The target is a Roadblock/LAMTOR2 domain-containing protein from Parachela, possibly a single domain of it: MMTTTKATRDMLDVDESEIDEILSRIKSHKGVLGVMVLTQDGVILRSTLDDETAASYASVVHDLVSRTRHGVRDLDPGNDLSFLRIRTKKHEIMVAPDRDYLLIVIQNPNAKEGQQEVLRVRSVQESDEDSDRIPK

The starting binder is a nanobody: QVQLVESGGGLVQAGDSLRLSCAASGRTSIINIMGWFRQAPGKERERVASIRLRSGRADYADSVKGRFTISRDNAKRTLYLQMNTLKPEDTAVYYCAALTYSLNLYWGQGTQVTVSS

Structure prediction before any mutation:
Amino acid sequence: MMTTTKATRDMLDVDESEIDEILSRIKSHKGVLGVMVLTQDGVILRSTLDDETAASYASVVHDLVSRTRHGVRDLDPGNDLSFLRIRTKKHEIMVAPDRDYLLIVIQNPNAKEGQQEVLRVRSVQESDEDSDRIPK
Amino acid sequence: QVQLVESGGGLVQAGDSLRLSCAASGRTSIINIMGWFRQAPGKERERVASIRLRSGRADYADSVKGRFTISRDNAKRTLYLQMNTLKPEDTAVYYCAALTYSLNLYWGQGTQVTVSS
């Protein structure tokens, strides 16, 4: 986490105190592999990832959120997306819309359910829910 | 590994228009925001305008609103600054800037704009 220059802050043109508050909540979570904060229009305001990874994840996640919101509203026009959790073989991607921002967290799932050798024998399953993966 | 080259600067009279260009090359796919900054002698470099490449949203310094327009040609990977109704106080070296998704900031070499009365 390198110090941002004044020029960088001027280009981002956002309220840094809101972003700092969001990021401070994440620092207390175990297993975090990466974090990004986007604007709703897909501009990265903060990232712990390298440029190419950040660009790829930001693009894919932003598109998925847009499509998921559309689907949720098609099913129930009075509803909206509040949280999106994508569990892959390697990790989870959690997405939380927060007013003007999109918070993206890449996190190791809790390994309590499948100790180290189970991970090599069993495939990652969508049905595995674990409250320890959600911030307390 | 982004390279930026500005062009279009020069000497003009107050009230004239001028169009600056910035050609981006290298890993341009990692660029998130582009912008124009300027620096007059003895002053700090200041943002003039910026544009978010994904959405097209532009932001301007108060001193140039209504007179300057930032735009981009994605196919040519070129950023523009149209400067209308130029004033002597617009005299400065103008720099193109590119901010990547990981917040790495790249600068061009600058192009001089001089507005005489």

The site combines a hydrophobic patch (target Met11, Leu12 and Ile44) with acidic residues such as Asp13, Asp41, Asp51 and Glu52. All three binder CDRs and part of the framework touch it. Numbering is sequential along each chain, rather than by antibody convention.

All structures and effects here are computed predictions of the interface, not measurements. Each mutant is compared with the parent, the best design so far.

## Mutant 1: S29D

Binder Ser29, in CDR1, makes no steady target contact. The substitution is predicted to be neutral. Aspartate makes none either, which probably explains the indifference, and the parent stays.

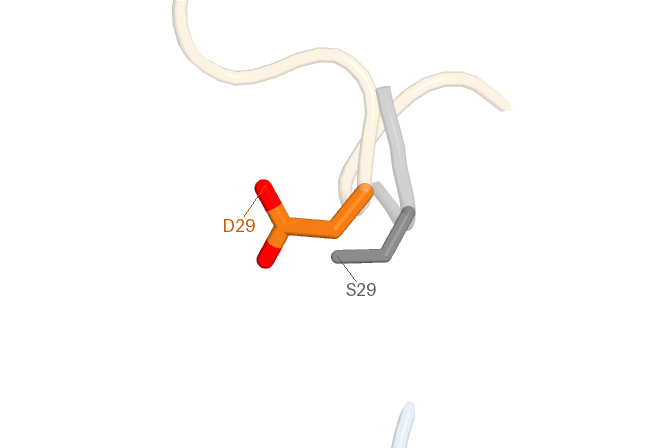
S29D, with no target residue near enough to draw; close-ups show old side chains gray, new ones orange and target residues blue. Here and below, any dashes link polar atoms that lie close in one sampled model; only those that persist from model to model count as bonds in the text.

## Mutant 2: R52K, R57N

In CDR2, binder Arg52 forms a salt bridge with target Asp41, hydrogen-bonds to the Leu12 backbone and packs against Val43. Binder Arg57 grazes target Asp13 and Asp41.

Predicted affinity holds steady, and the parent stays. Lys52 keeps only the packing, while Asn57 hydrogen-bonds to target Asp41, perhaps offsetting the loss.

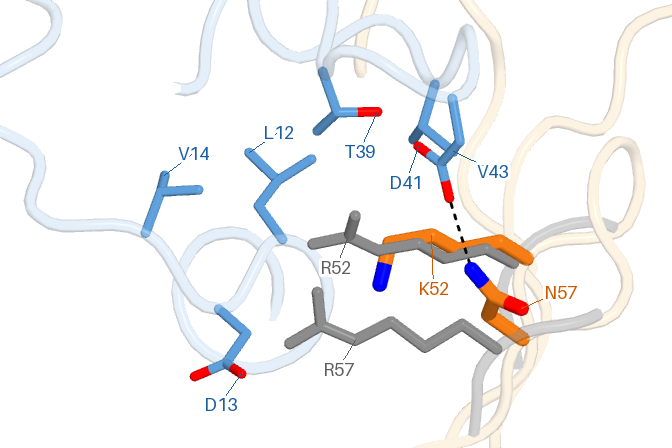
R52K and R57N with target Leu12, Asp13, Asp41 and Val43.

## Mutant 3: G35N

Binder Gly35, in CDR1, just brushes target Met11. The mutant ranks lower and is dropped. Its pose is uncertain, but a polar side chain may crowd the methionine where glycine leaves room.

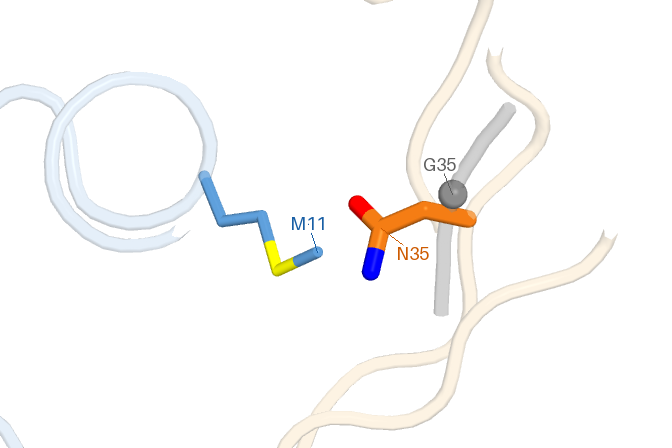
G35N beside target Met11.

## Mutant 4: R27H, N32K, L99E, S102K

In CDR1, binder Arg27 pairs with target Glu52, and binder Asn32 hydrogen-bonds to the target Ile44 backbone. In CDR3, Leu99 packs against target Thr8, Met11 and Leu12, while Ser102 touches target Asp50 and hydrogen-bonds to Asp51.

Predicted affinity falls, and the parent stays. No reliable pose emerges. Burying glutamate in the hydrophobic patch could be costly, but no substitution is isolated.

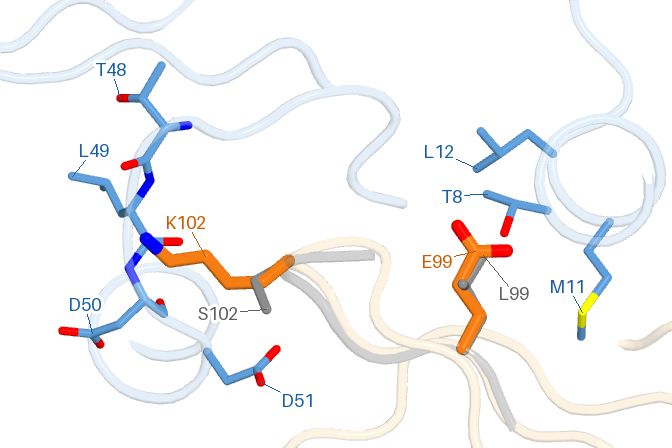
S102K and L99E on the parent's pose, with target Thr8, Met11, Leu12, Asp50 and Asp51.

## Mutant 5: I33F, S55T, Y101S, L103Y

Binder Ile33 (CDR1) packs against target Met11, Leu12 and Val43, and binder Ser55 (CDR2) skims target Asp41. In CDR3, Tyr101 contacts target Ile44, Ala55 and Asp51, while Leu103 rests on target Leu12 and Arg46.

Predicted affinity rises sharply, making this the parent. The pose shifts. Tyr103 packs more widely and hydrogen-bonds to target Glu16, Asp20 and Arg46: a ring tipped with a hydroxyl plausibly suits this mixed surface. Phe33 covers target Met11, Leu12 and Glu16, Ser101 bonds to target Arg46 and Ser47 through backbone atoms, and Thr55 has no steady partner. Binder Arg52 now pairs with target Asp13, while Arg27 loses its salt bridge. The gain belongs to the whole set.

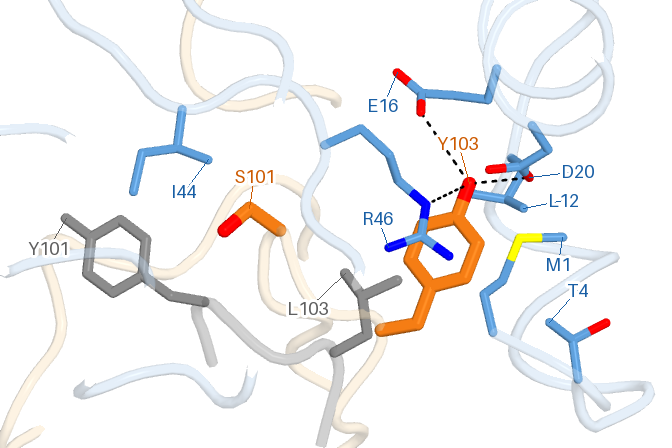
L103Y and Y101S with target Leu12, Glu16, Asp20, Ile44 and Arg46.

## Mutant 6: F33Y, G35N, R52N, R57L

Binder Phe33 lies on target Met11, Leu12 and Glu16, with binder Gly35 near the methionine. Binder Arg52 and Arg57 both pair with target Asp13, and Arg52 also with Glu16.

The combination is predicted to be strongly deleterious and is discarded. No dependable pose is found. G35N is a suspect from mutant 3, though removing both arginines from an acidic loop may also matter.

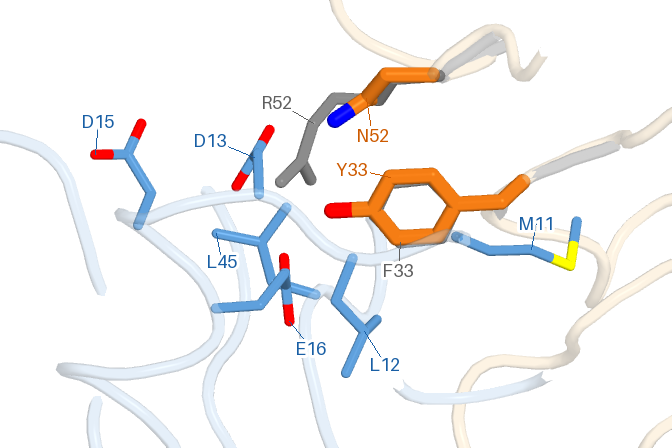
F33Y and R52N on the parent's pose, with target Met11, Leu12, Asp13 and Glu16.

## Mutant 7: R57Y, Y103N

Binder Arg57 pairs with target Asp13. Binder Tyr103 spans target Thr4, Thr8 and Leu12 and hydrogen-bonds to Glu16, Asp20 and Arg46.

This pair ranks lower, so the parent remains. Tyr57 has no steady contact. Asn103 still bonds to target Asp20 and Arg46 but loses most of the packing. The missing ring, the missing charge or both could be responsible.

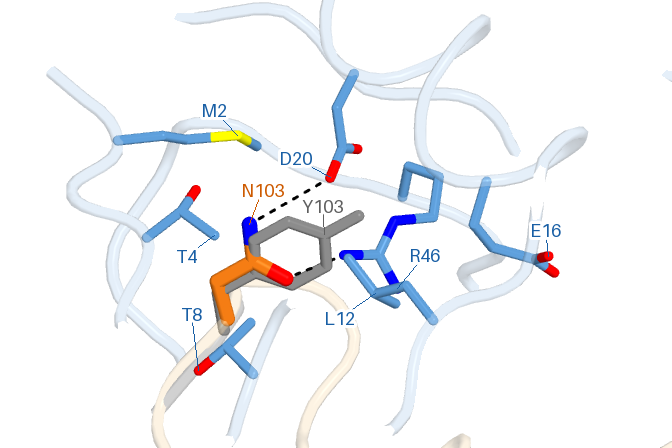
Y103N with target Thr8, Leu12, Glu16, Asp20 and Arg46.

## Mutant 8: S29D, R52N

Binder Ser29 still lacks a steady partner, while binder Arg52 forms salt bridges with target Asp13 and Glu16.

Predicted affinity rises, and both substitutions carry forward. Asn52 hydrogen-bonds to the same acids, binder Arg54 gains a salt bridge with target Glu16, and binder Phe33 trades Glu16 for target Arg46. Asp29 makes no steady contact and was neutral on the starting design, so R52N is the likelier cause. A compact amide may let its neighbors settle better.

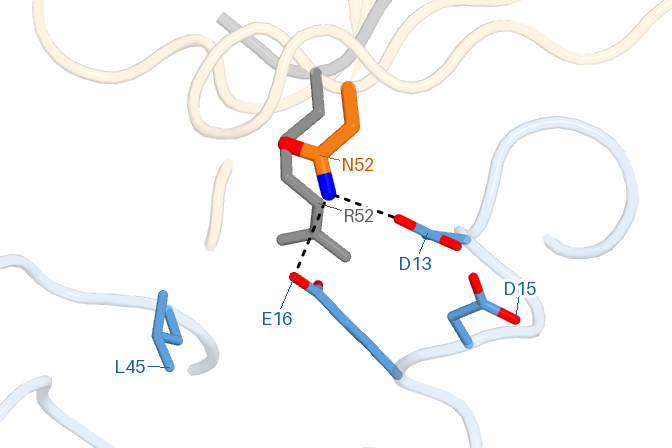
R52N with target Asp13, Asp15, Glu16 and Leu45.

## Mutant 9: N32Q, T100R

Binder Asn32 hydrogen-bonds to the backbone of target Ile44 and Leu45. Binder Thr100, in CDR3, packs against and hydrogen-bonds to target Asp51.

The mutant ranks far lower and is set aside. It cannot be placed with confidence. Both replacements are longer and may overshoot close hydrogen-bond partners, even though arginine's charge complements aspartate.

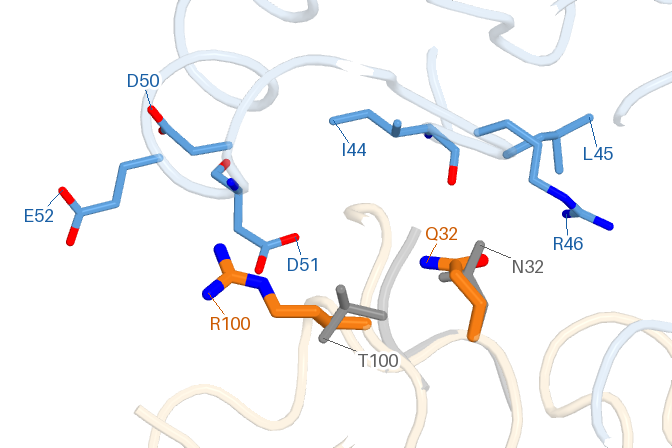
N32Q and T100R on the parent's pose, with target Ile44, Leu45 and Asp51.

## Mutant 10: A98I, L99S

In CDR3, binder Ala98 only grazes target Met11, while binder Leu99 packs against target Thr8, Met11 and Leu12.

Predicted affinity falls steeply, and the parent stays. In a different pose, Ser99 hydrogen-bonds to target Ser24 and Ile98 has no steady contact. Losing a hydrophobic anchor would fit both this result and mutant 4, though added bulk at position 98 may contribute.

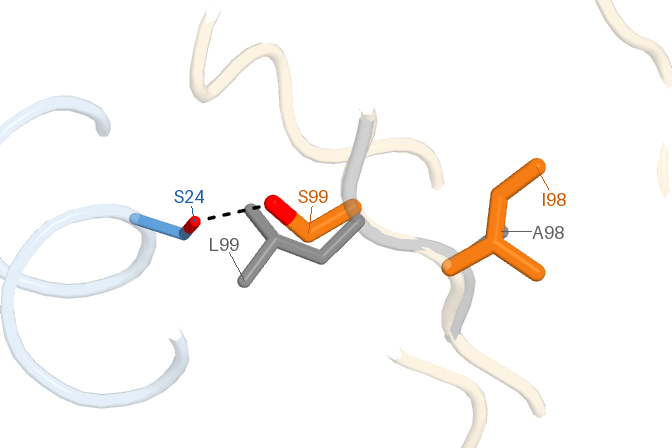
L99S and A98I with target Ser24, the parent overlaid on the mutant's pose.

## Mutant 11: N32K, N52R, S101Y, Y103L

Binder Asn32 holds the backbone of target Ile44 and Leu45, and binder Asn52 bonds to target Asp13 and Glu16. Binder Ser101 contacts target Ile44 and Ser47. Binder Tyr103 packs against target Met2, Leu12 and Arg46 and bonds to Asp20.

Together these are predicted to be highly deleterious, leaving the parent in place. Without a trustworthy pose, contacts cannot say which substitution is responsible.

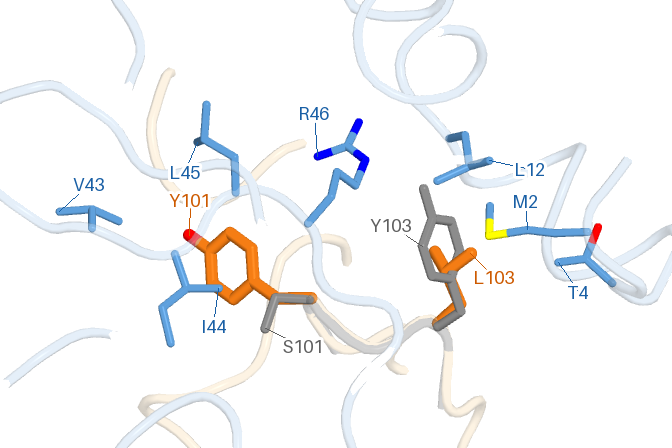
Y103L and S101Y on the parent's pose, with target Met2, Leu12, Ile44 and Arg46.

## Mutant 12: S101Y

Binder Ser101 packs against target Ile44 and shares a backbone hydrogen bond with Ser47.

Restoring tyrosine is predicted to be beneficial, and this becomes the parent. Tyr101 keeps both contacts, adds packing on target Asp51 and Ala54, and hydrogen-bonds to the Asp51 backbone. The ring probably covers surface that serine cannot reach. Mutant 5 may therefore have gained despite Y101S: a group's outcome need not apply to each member.

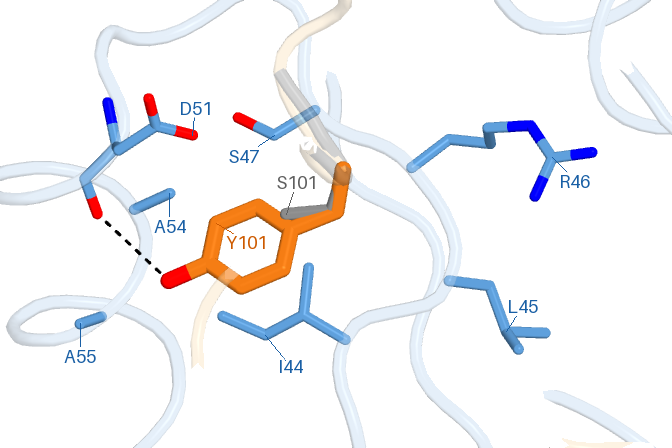
S101Y with target Ile44, Ser47, Asp51 and Ala54.

## Mutant 13: R27N, R57S

In this parent, binder Arg27 pairs with target Glu52, and binder Arg57 with target Asp13 and Asp15.

Predicted affinity falls a long way, so neither substitution is kept. Neither new residue makes steady contact. Long, positive side chains seem useful at these acidic edges, although their separate contributions are unknown.

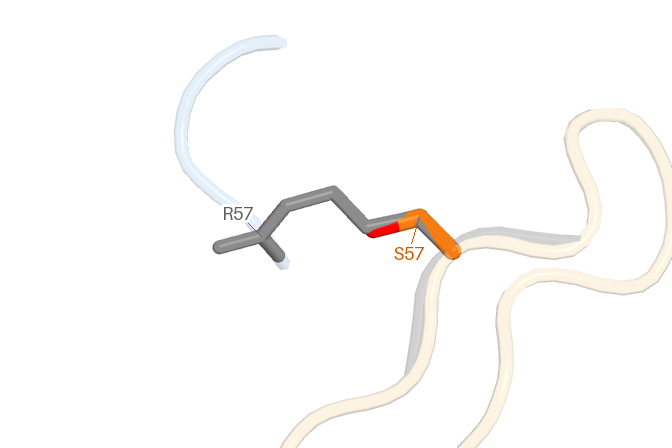
R57S, with the parent overlaid on the mutant's pose and no target residue near enough to draw.

## Mutant 14: F33I, A97S

Binder Phe33 packs against target Leu12, Asp13 and Arg46, and binder Ala97 (CDR3) against target Met11.

The result ranks much lower, and the parent stays. Ile33 touches target Met11, Leu12 and Asp13 but misses Arg46, while Ser97 hardly reaches Met11. Binder Asn32 also loses its bonds to the target backbone, suggesting that this packing helps position CDR1.

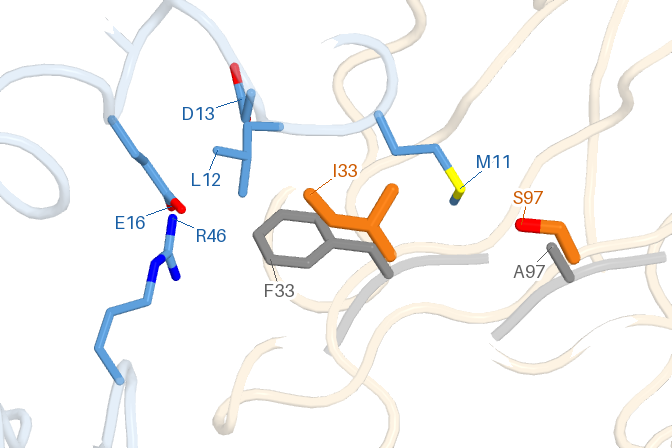
F33I and A97S with target Met11, Leu12, Asp13 and Arg46.

## Mutant 15: F33H

Binder Phe33 again starts against target Leu12, Asp13 and Arg46.

Histidine is predicted to be strongly deleterious and is not kept. It hydrogen-bonds to target Glu16 and the Met11 backbone but packs only on Leu12. Binder Arg54 and Arg57 lose their salt bridges to target Glu16 and Asp15, respectively. The position appears to prefer a nonpolar ring, consistent with the unisolated tyrosine and isoleucine substitutions.

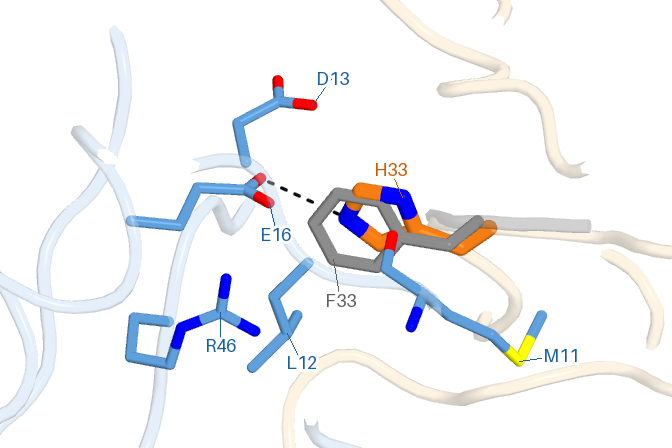
F33H with target Met11, Leu12, Asp13, Glu16 and Arg46.

## The design and its target

Mutant 12 is the best overall, ranking far above the start with a confidently predicted interface. It carries S29D, I33F, R52N, S55T and L103Y.

Its sequence is: QVQLVESGGGLVQAGDSLRLSCAASGRTDIINFMGWFRQAPGKERERVASINLRTGRADYADSVKGRFTISRDNAKRTLYLQMNTLKPEDTAVYYCAALTYSYNLYWGQGTQVTVSS

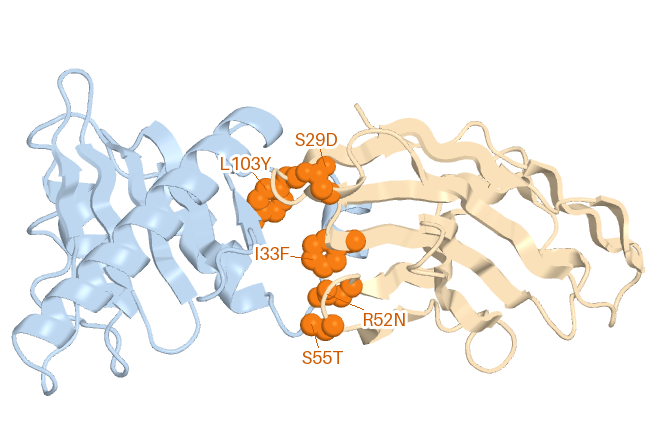
The final complex, target pale blue and binder pale orange, with side chains that differ from the start as orange spheres.

The predictions favor nonpolar cover for target Met11 and Leu12, supplied by binder Phe33, Ala97 and Leu99, with glycine leaving room at position 35. They favor binder tyrosines at 101, against target Ile44 and Ala54, and at 103, reaching target Asp20 and Arg46. Single substitutions support Phe33 over histidine, Gly35 over asparagine and Tyr101 over serine; the other preferences rest on combinations.

Short polar side chains appear to suit close hydrogen bonds: binder Asn32 to the target backbone, Asn52 to target Asp13 and Glu16, and Thr100 and Ser102 to target Asp51. Binder arginines at 27, 54 and 57 complement the acidic rim.

The predictions argue against adding polarity over the hydrophobic patch, lengthening the short hydrogen-bonding residues, or stripping the rim arginines. An acidic target does not favor positive charge everywhere, as binder position 52 suggests.